# Substitutions in a minibinder against a bacterial helix-turn-helix protein

The starting design was a 67-residue minibinder that laid two helices against its target, a bacterial helix-turn-helix protein or possibly one domain of it. Everything said here about structure and binding comes from computed predictions, not measurements.

Target sequence: MTPLSIATLRKNMNLSQAEFAQLFGAHFMTISKWERGIVAPSAYQEALLQQFERAVEAKQKQAAEEIKRLLVGAGVVAALAWLFTVK

Starting design: SASEEFLEEARENFRNIQRVYERPLRRLEESDDDGDDDEVEKLKSTIIILSLVLDYMRELIEALERA

In silico complex, binder last:
């Protein structure tokens, strides 16, 4: 995910950088560095970010189930394939 | 298969998410219904999002344990 998309995700979850960092067991400075593009998330952290984004999209898209399926399906399928199969 | 380190990290993150999840629950119980509707809606949204993540994380952990 890009630095901008990480910041957008956090704000859509209504979490401060400190609260968001707690989800990863990290310090708020780690989130600040991600959002400024100074440090990239690890592969595991990226997978967590994708899971959070899946949940936000499910909550925000009430009447857009068809659009949700297209957007979430592409991201969710890739994340699940990576996490479950590790192929 | 997934490494044992990855599985242990997933378990820790599940507990961290549970801890963060409990905070907006308490704040919602403490808020008045005549309070800021925007604040209440944000708390409810956060609770729903984190609940979905916890369900997904549970499924992920179970899948990793079988692999």
């Amino acid at each position: 995910m890009t630095p901008l998309s990480i910041a957008t995700l956090r704000k859509n979850m209504n979490l401060s950088q400190a609260e968001f960092a707690q989800l990863f067991g990290a310090h708020f400075m780690t989130i600040s560095k991600w959002e400024r593009g100074i440090v990239a998330p690890s592969a595991y952290q990226e997978a967590l970010l994708q899971q959070f984004e899946r949940a936000v999209e499910a909550k925000q898209k009430q009447a857009a189930e068809e659009i949700k399926r297209l957007l979430v399906g592409a991201g969710v399928v890739a994340a699940l394939a990576w996490l479950f199969t590790v192929k | 298969s997934a490494s044992e380190e990855f599985l242990e990290e997933a378990r820790e993150n599940f507990r961290n998410i549970q801890r963060v999840y409990e905070r907006p629950l308490r704040r919602l119980e403490e808020s008045d219904d005549d309070g800021d509707d925007d604040e209440v809606e944000k708390l409810k949204s956060t609770i729903i999002i984190l609940s979905l993540v916890l369900d997904y994380m549970r499924e992920l952990i179970e899948a990793l344990e079988r692999a």

Along the binder's first helix, F6, E9 and N13 gathered around target Y44. Binder N16, I17 and V20 surrounded target L23, with I17 also reaching target F52, and binder R23 hydrogen-bonded to target Q22.

On the second helix, binder K42 and T46 made hydrogen bonds around target M13 and N14, while binder I49 sat among target M13, V56 and K59. Binder L50 and V53 met target L23 and F52, respectively. Farther along, binder Y56 lay against target Q51 and R54, and binder M57 against target L48.

Each step began from the best design so far and was compared with it. Only improvements were carried forward.

## Step 1: D33E

D33E was predicted to leave binding essentially unchanged and was not kept. The substitution lengthened an acidic side chain in the binder's first helix, but neither aspartate nor glutamate made a lasting contact with the target.

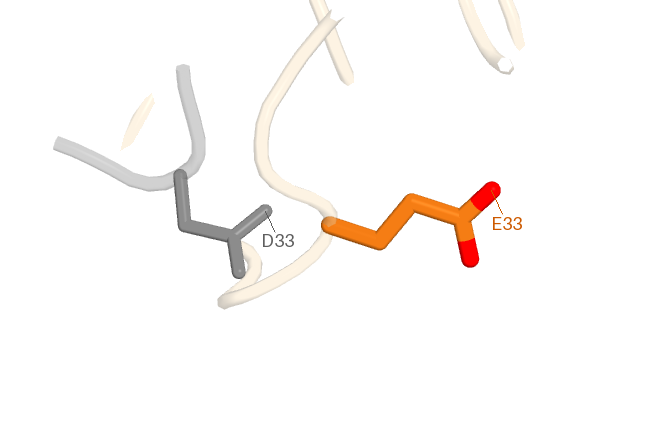
D33E, with the old binder laid onto the new pose, the old side chain gray and the new one orange; target residues, blue in close-ups, are too distant to appear here. Only one of the repeated predictions is pictured each time, with dashes for its possible hydrogen bonds; some don't hold up in repeat predictions, and the text doesn't count them.

## Step 2: F6E+E9Q

The predicted effect of F6E+E9Q was positive, and the pair entered the best design so far. Binder F6 had rested against target Y44, a contact that glutamate gave up. At binder position 9, neutral glutamine lay against that tyrosine just as glutamate had.

Losing an aromatic contact does not obviously explain a gain. Moving the negative charge about one helical turn may have helped, but neither substitution was tested alone.

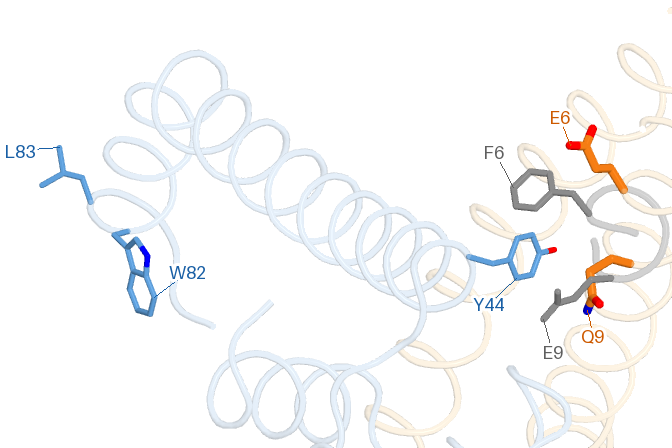
F6E+E9Q with target Y44, W82 and L83.

## Step 3: Q9R+K42E

Q9R+K42E had a neutral predicted effect and was set aside. Binder R9 stayed against target Y44. Binder E42, despite its reversed charge, kept both the contact and the hydrogen bond with target N14, plausibly because that bond used the binder's backbone. The pose shifted and binder Y56 gained contact with target R54 and A55, without net benefit.

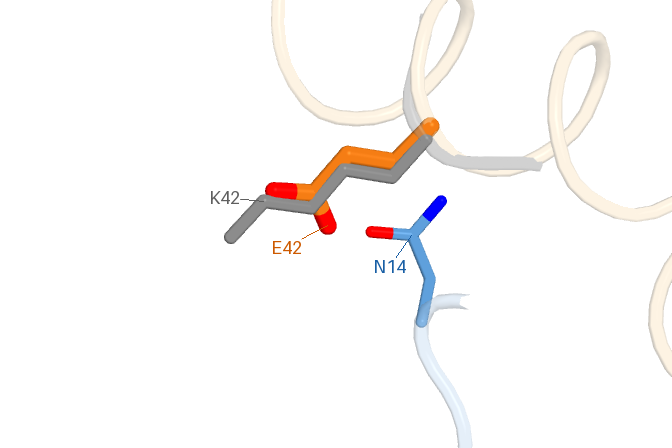
K42E beside target N14, with the old binder laid onto the new pose.

## Step 4: Q9T

Predicted binding held steady with Q9T, so glutamine stayed. The shorter, branched threonine still reached target Y44, suggesting that this contact did not demand a particular side-chain length.

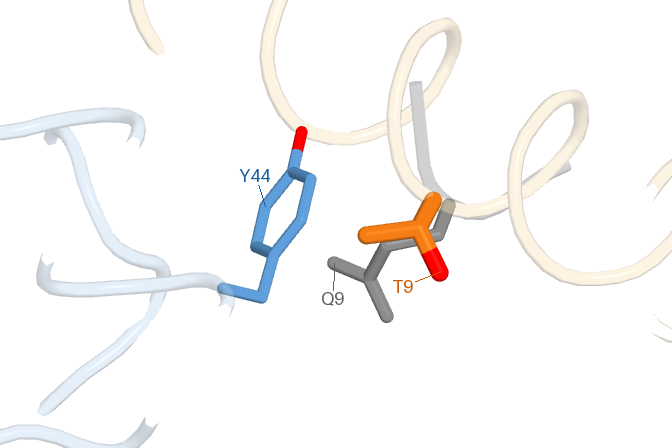
Q9T beside target Y44.

## Step 5: S45Y+I49K

S45Y+I49K was predicted to diminish binding sharply and was discarded. Binder S45 had only grazed target N14 and K59, whereas binder I49 had nestled among target M13, V56 and K59. The variant could not be placed reliably on the target, so its contacts are unknown.

Lysine would bring a charge into largely nonpolar surroundings, close to the like charge of target K59. That is a plausible cause, although the bulky tyrosine could also have interfered.

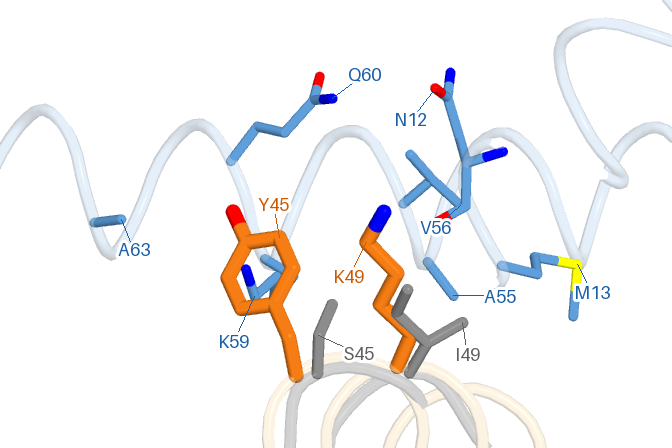
S45Y+I49K laid onto the earlier design's pose, with target residues including M13, V56 and K59.

## Step 6: I17K+I48D

For I17K+I48D, the predicted effect was strongly negative, and both isoleucines stayed. Binder I17 had touched target L23 and F52, and binder I48 had lain along target K59. Again, no trustworthy pose emerged.

Burying lysine against leucine and phenylalanine would strip water from its charge without supplying a partner. Aspartate, meanwhile, is a poor helix former. Either could have contributed.

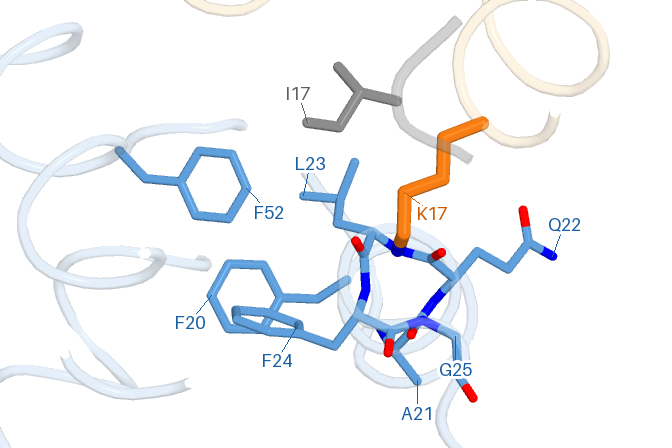
I17K laid onto the earlier design's pose, with target residues including L23, F24 and F52.

## Step 7: P24F

P24F was predicted to boost binding greatly and became part of the best design so far. The proline had made no lasting target contact, but phenylalanine lay against target L15 and E19. Nearby, binder R27 gained a salt bridge to target E19, and binder T46 gained contact with target L15.

The ring probably extended the interface by covering the target's leucine and the carbon portion of its glutamate. Replacing proline also restores a backbone hydrogen-bond donor, which may have steadied the first helix.

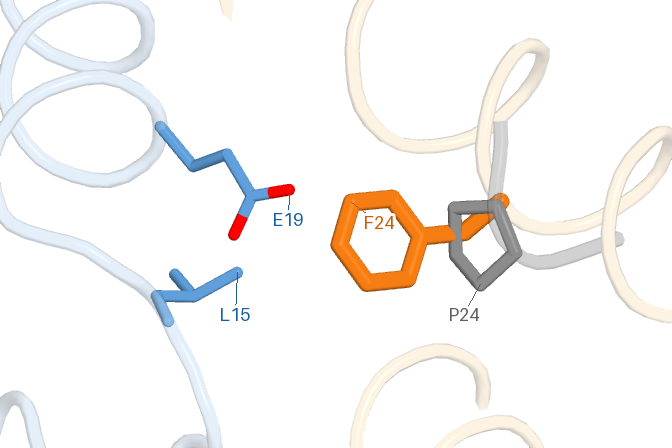
P24F with target L15 and E19.

## Step 8: Q9M+I48T

Q9M+I48T made no appreciable difference to predicted binding and was not retained. Binder M9 kept the contact with target Y44, and binder T48 kept the one with target K59. Binder position 48 thus seemed not to need a large hydrophobic residue. This points toward I17K as the greater problem in step 6, though tolerating threonine does not imply tolerating aspartate.

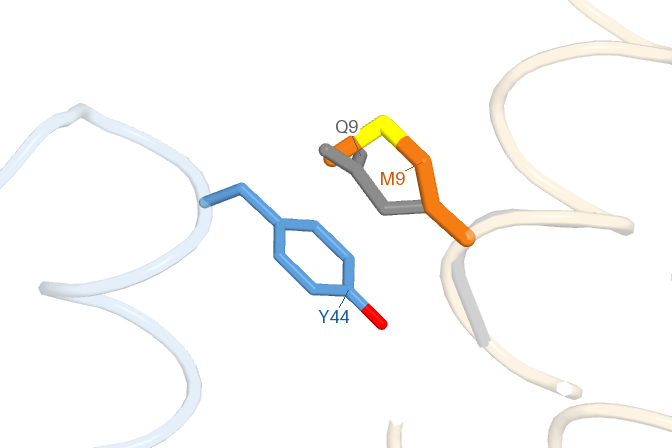
Q9M beside target Y44, with the old binder laid onto the new pose.

## Step 9: R27V+Y56V

R27V+Y56V had a negative predicted effect and was dropped. Valine at binder position 27 lost the salt bridge to target E19 and offered nothing in its place. Valine at binder position 56 preserved the tyrosine's contact with target Q51 and also touched target V76.

The missing charge pair is the most visible explanation, but the loss of the aromatic ring may have mattered too.

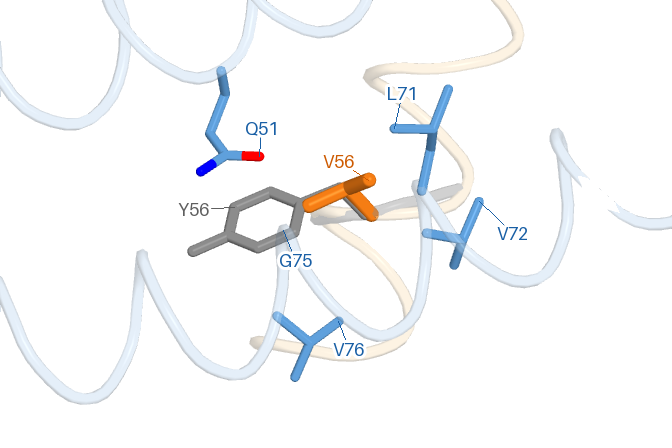
Y56V with target Q51, L71, V72, G75 and V76, the old binder laid onto the new pose.

## Step 10: L50A

L50A was predicted to diminish binding, so leucine remained. Binder L50 had pressed against target L23, which alanine no longer reached. Since alanine suits a helix well, the likely cost was the hydrophobic surface removed from the interface.

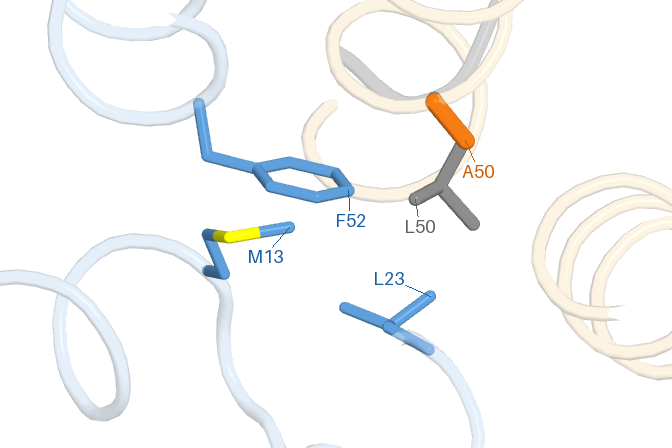
L50A with target M13, L23 and F52.

## Step 11: I49F

The predicted effect of I49F was strongly negative, and it was rejected. Phenylalanine still touched target M13, V56 and K59, but not target A55, which isoleucine had also reached in the best design so far. The pose shifted: binder N16 left target L23, binder N13 hydrogen-bonded to that residue's backbone, and binder Y56 met target A55.

Hydrophobicity alone was evidently insufficient. The large, flat ring probably could not occupy isoleucine's place without displacing the binder.

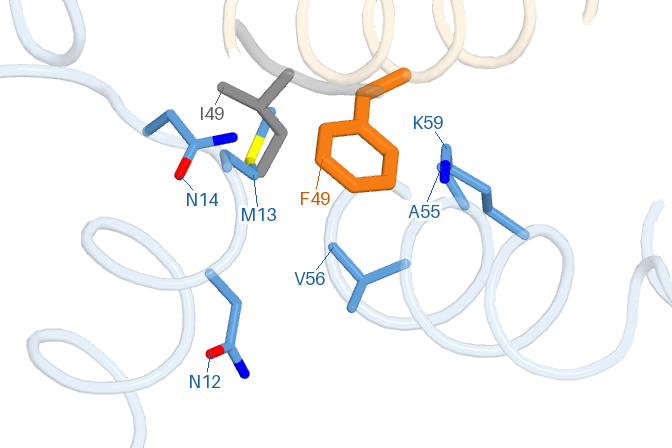
I49F among target N12, M13, N14, A55, V56 and K59.

## Step 12: T46I+I49M

With T46I+I49M, binding was predicted to diminish greatly, and neither substitution was kept. Binder T46 had hydrogen-bonded to the backbone of target M13. Isoleucine, lacking a hydroxyl, lost this bond while touching target N14 and L15. Binder M49 retained target M13, V56 and K59 but lost A55.

Elsewhere, binder K42 let go of target N14 and binder N16 of target L23, although binder Y56 gained target R54 and A55. The lost hydrogen bonds and a poorer fit of flexible methionine are both reasonable explanations.

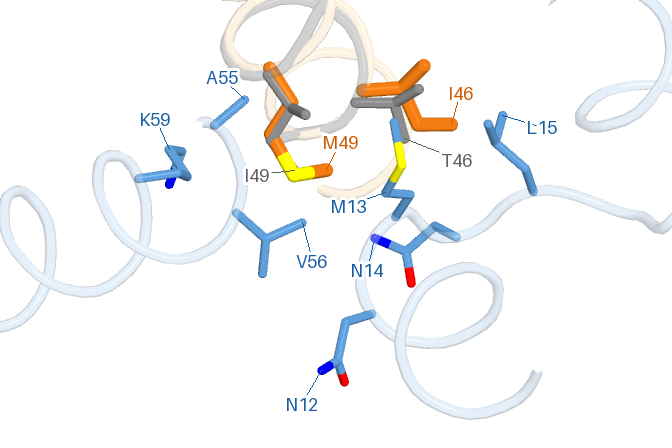
T46I+I49M with target residues including M13, N14, L15, V56 and K59.

## Step 13: Q9F+L50E

Q9F+L50E had a large negative predicted effect and went no further. Binder F9 remained against target Y44, but binder E50 only brushed target L23. Binder N13 lost its hydrogen bond to target Y44 and binder N16 its contact with target L23, while binder I17 gained target L48.

Binder position 9 had accepted varied residues, whereas position 50 had already suffered from losing leucine. A charge beside the target's hydrophobic patch is therefore the likelier cause, though it was not isolated.

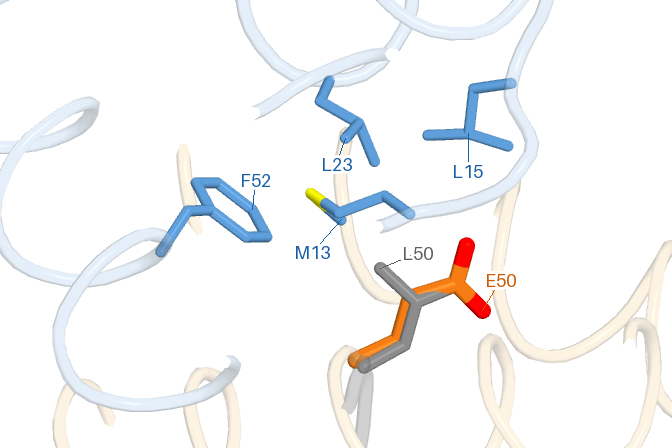
L50E with target M13, L15, L23 and F52.

## Step 14: D33E+M57L

D33E+M57L was predicted to boost binding, and both substitutions joined the best design so far. Binder position 33 remained clear of the target. Binder M57 had by now only skimmed target L48, and leucine made no persistent contact.

The interface changed elsewhere. Binder I17 gained target L48 and binder L50 gained target F52, while binder N13 parted from target Y44 and binder K42 lost its backbone hydrogen bond to target N14. Because D33E alone had been neutral in an earlier design, M57L is the likelier contributor, perhaps by changing how the helices settled onto the hydrophobic patch.

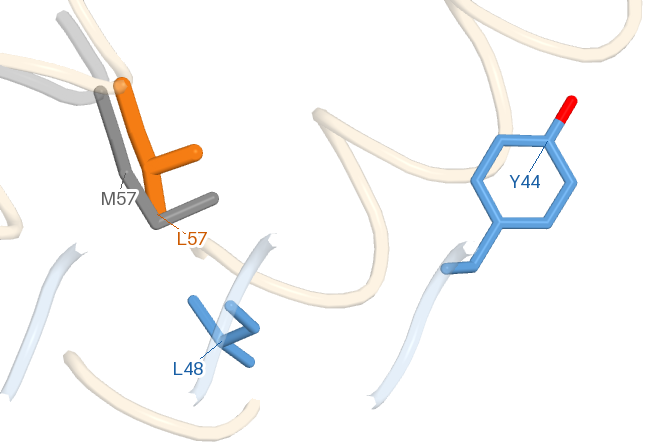
M57L with target Y44 and L48.

## Step 15: L52S

The predicted effect of L52S was negligible, and leucine was retained. Serine reduced the contact with target A55 to a light touch, while binder V53 gained contact with target Q51. Unlike binder L50, this leucine appeared dispensable.

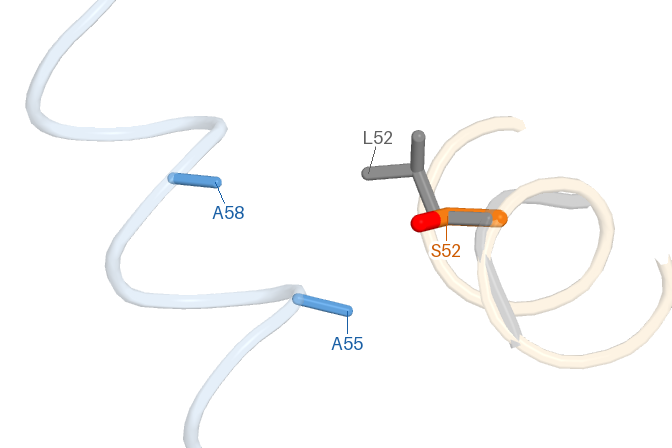
L52S with target A55 and A58.

## Step 16: E6S+R23S

For E6S+R23S, the predicted effect was negative, and the pair was left behind. Binder position 6 made only glancing contact with target Y44 before and after. Binder R23 had hydrogen-bonded to target Q22, and the much shorter serine lost that link. This probably accounts for some of the decline, although a contribution from E6S cannot be excluded.

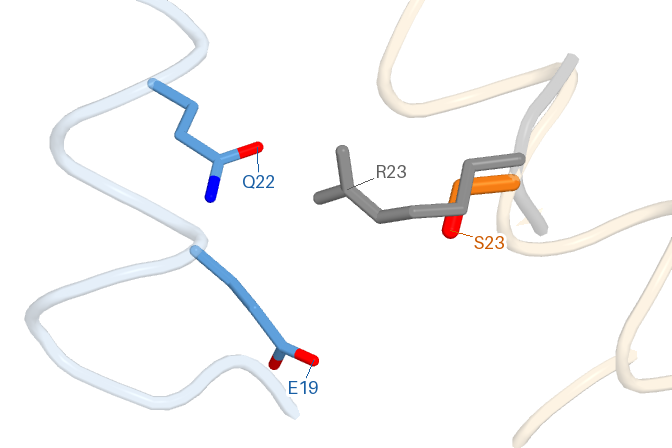
R23S with target E19 and Q22.

## Step 17: E12A+Y56W

E12A+Y56W was predicted to diminish binding and was not adopted. Binder position 12 had no regular target partner in either form, and tryptophan touched target Q51 as tyrosine had. Binder N13 regained its contact and hydrogen bond with target Y44, but binder N16 lost target L23 and binder I17 lost target L48.

This partly reversed the exchange in step 14, suggesting that covering the target's leucines mattered more than bonding to its tyrosine. Which substitution drove the change is unclear.

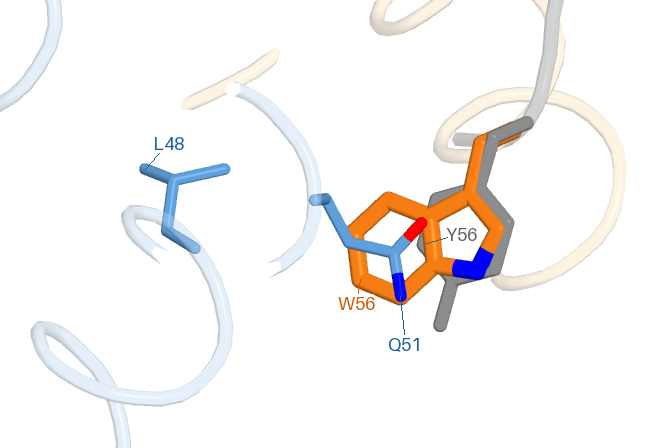
Y56W with target L48 and Q51.

## Step 18: V20P+S45K

V20P+S45K carried a strongly negative predicted effect and was discarded. Binder V20 had touched target Q22 and L23, and proline kept only the latter. Binder S45 had by this stage formed a hydrogen bond to target K59, whereas lysine merely grazed target N14. The pose moved, and binder N16 lost target L23.

Proline may have distorted the helix where it crossed the hydrophobic patch, and the new lysine may have been repelled by target K59.

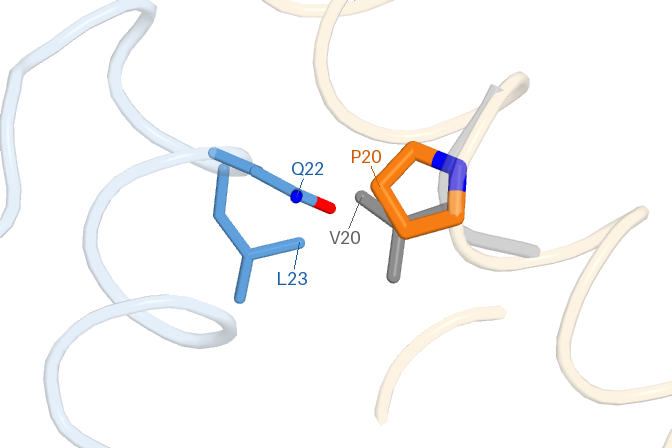
V20P with target Q22 and L23.

## The final design: F6E+E9Q+P24F+D33E+M57L

The best design overall came from step 14 and included the substitutions of steps 2 and 7. Together they were predicted to boost binding greatly over the start, and the interface was modelled with confidence.

Final design: SASEEELEQARENFRNIQRVYERFLRRLEESDEDGDDDEVEKLKSTIIILSLVLDYLRELIEALERA

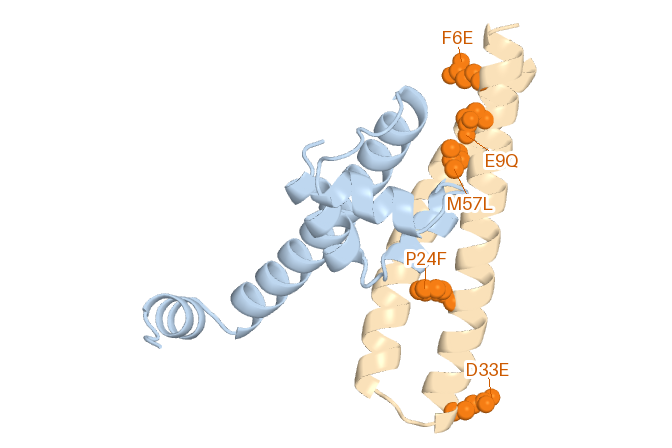
The final complex, with the target pale blue, the binder pale orange and the side chains that differ from the start as orange spheres.

## What this target wants from a binder

The predictions favored hydrophobic coverage of target L23, L48 and F52, supplied by binder I17, V20, L50 and V53. At binder position 49, facing target M13, V56 and K59, they favored isoleucine, as every variant replacing it fared far worse. Phenylalanine at binder position 24, against target L15 and E19, gave the largest predicted gain. Leucine at binder position 57 may have helped indirectly.

Around this core, the favored design placed polar partners: binder R23 for target Q22, binder R27 for target E19, binder S45 for target K59, and binder T46 for the backbone of target M13. Their individual value is less certain, because each was changed only in a pair. Binder positions 9, 42, 48 and 52 allowed some latitude.

The predictions argued against adding charge to the hydrophobic core, shrinking binder L50, putting an aromatic ring at binder position 49, removing those polar partners, or placing proline in the binding stretch of the first helix.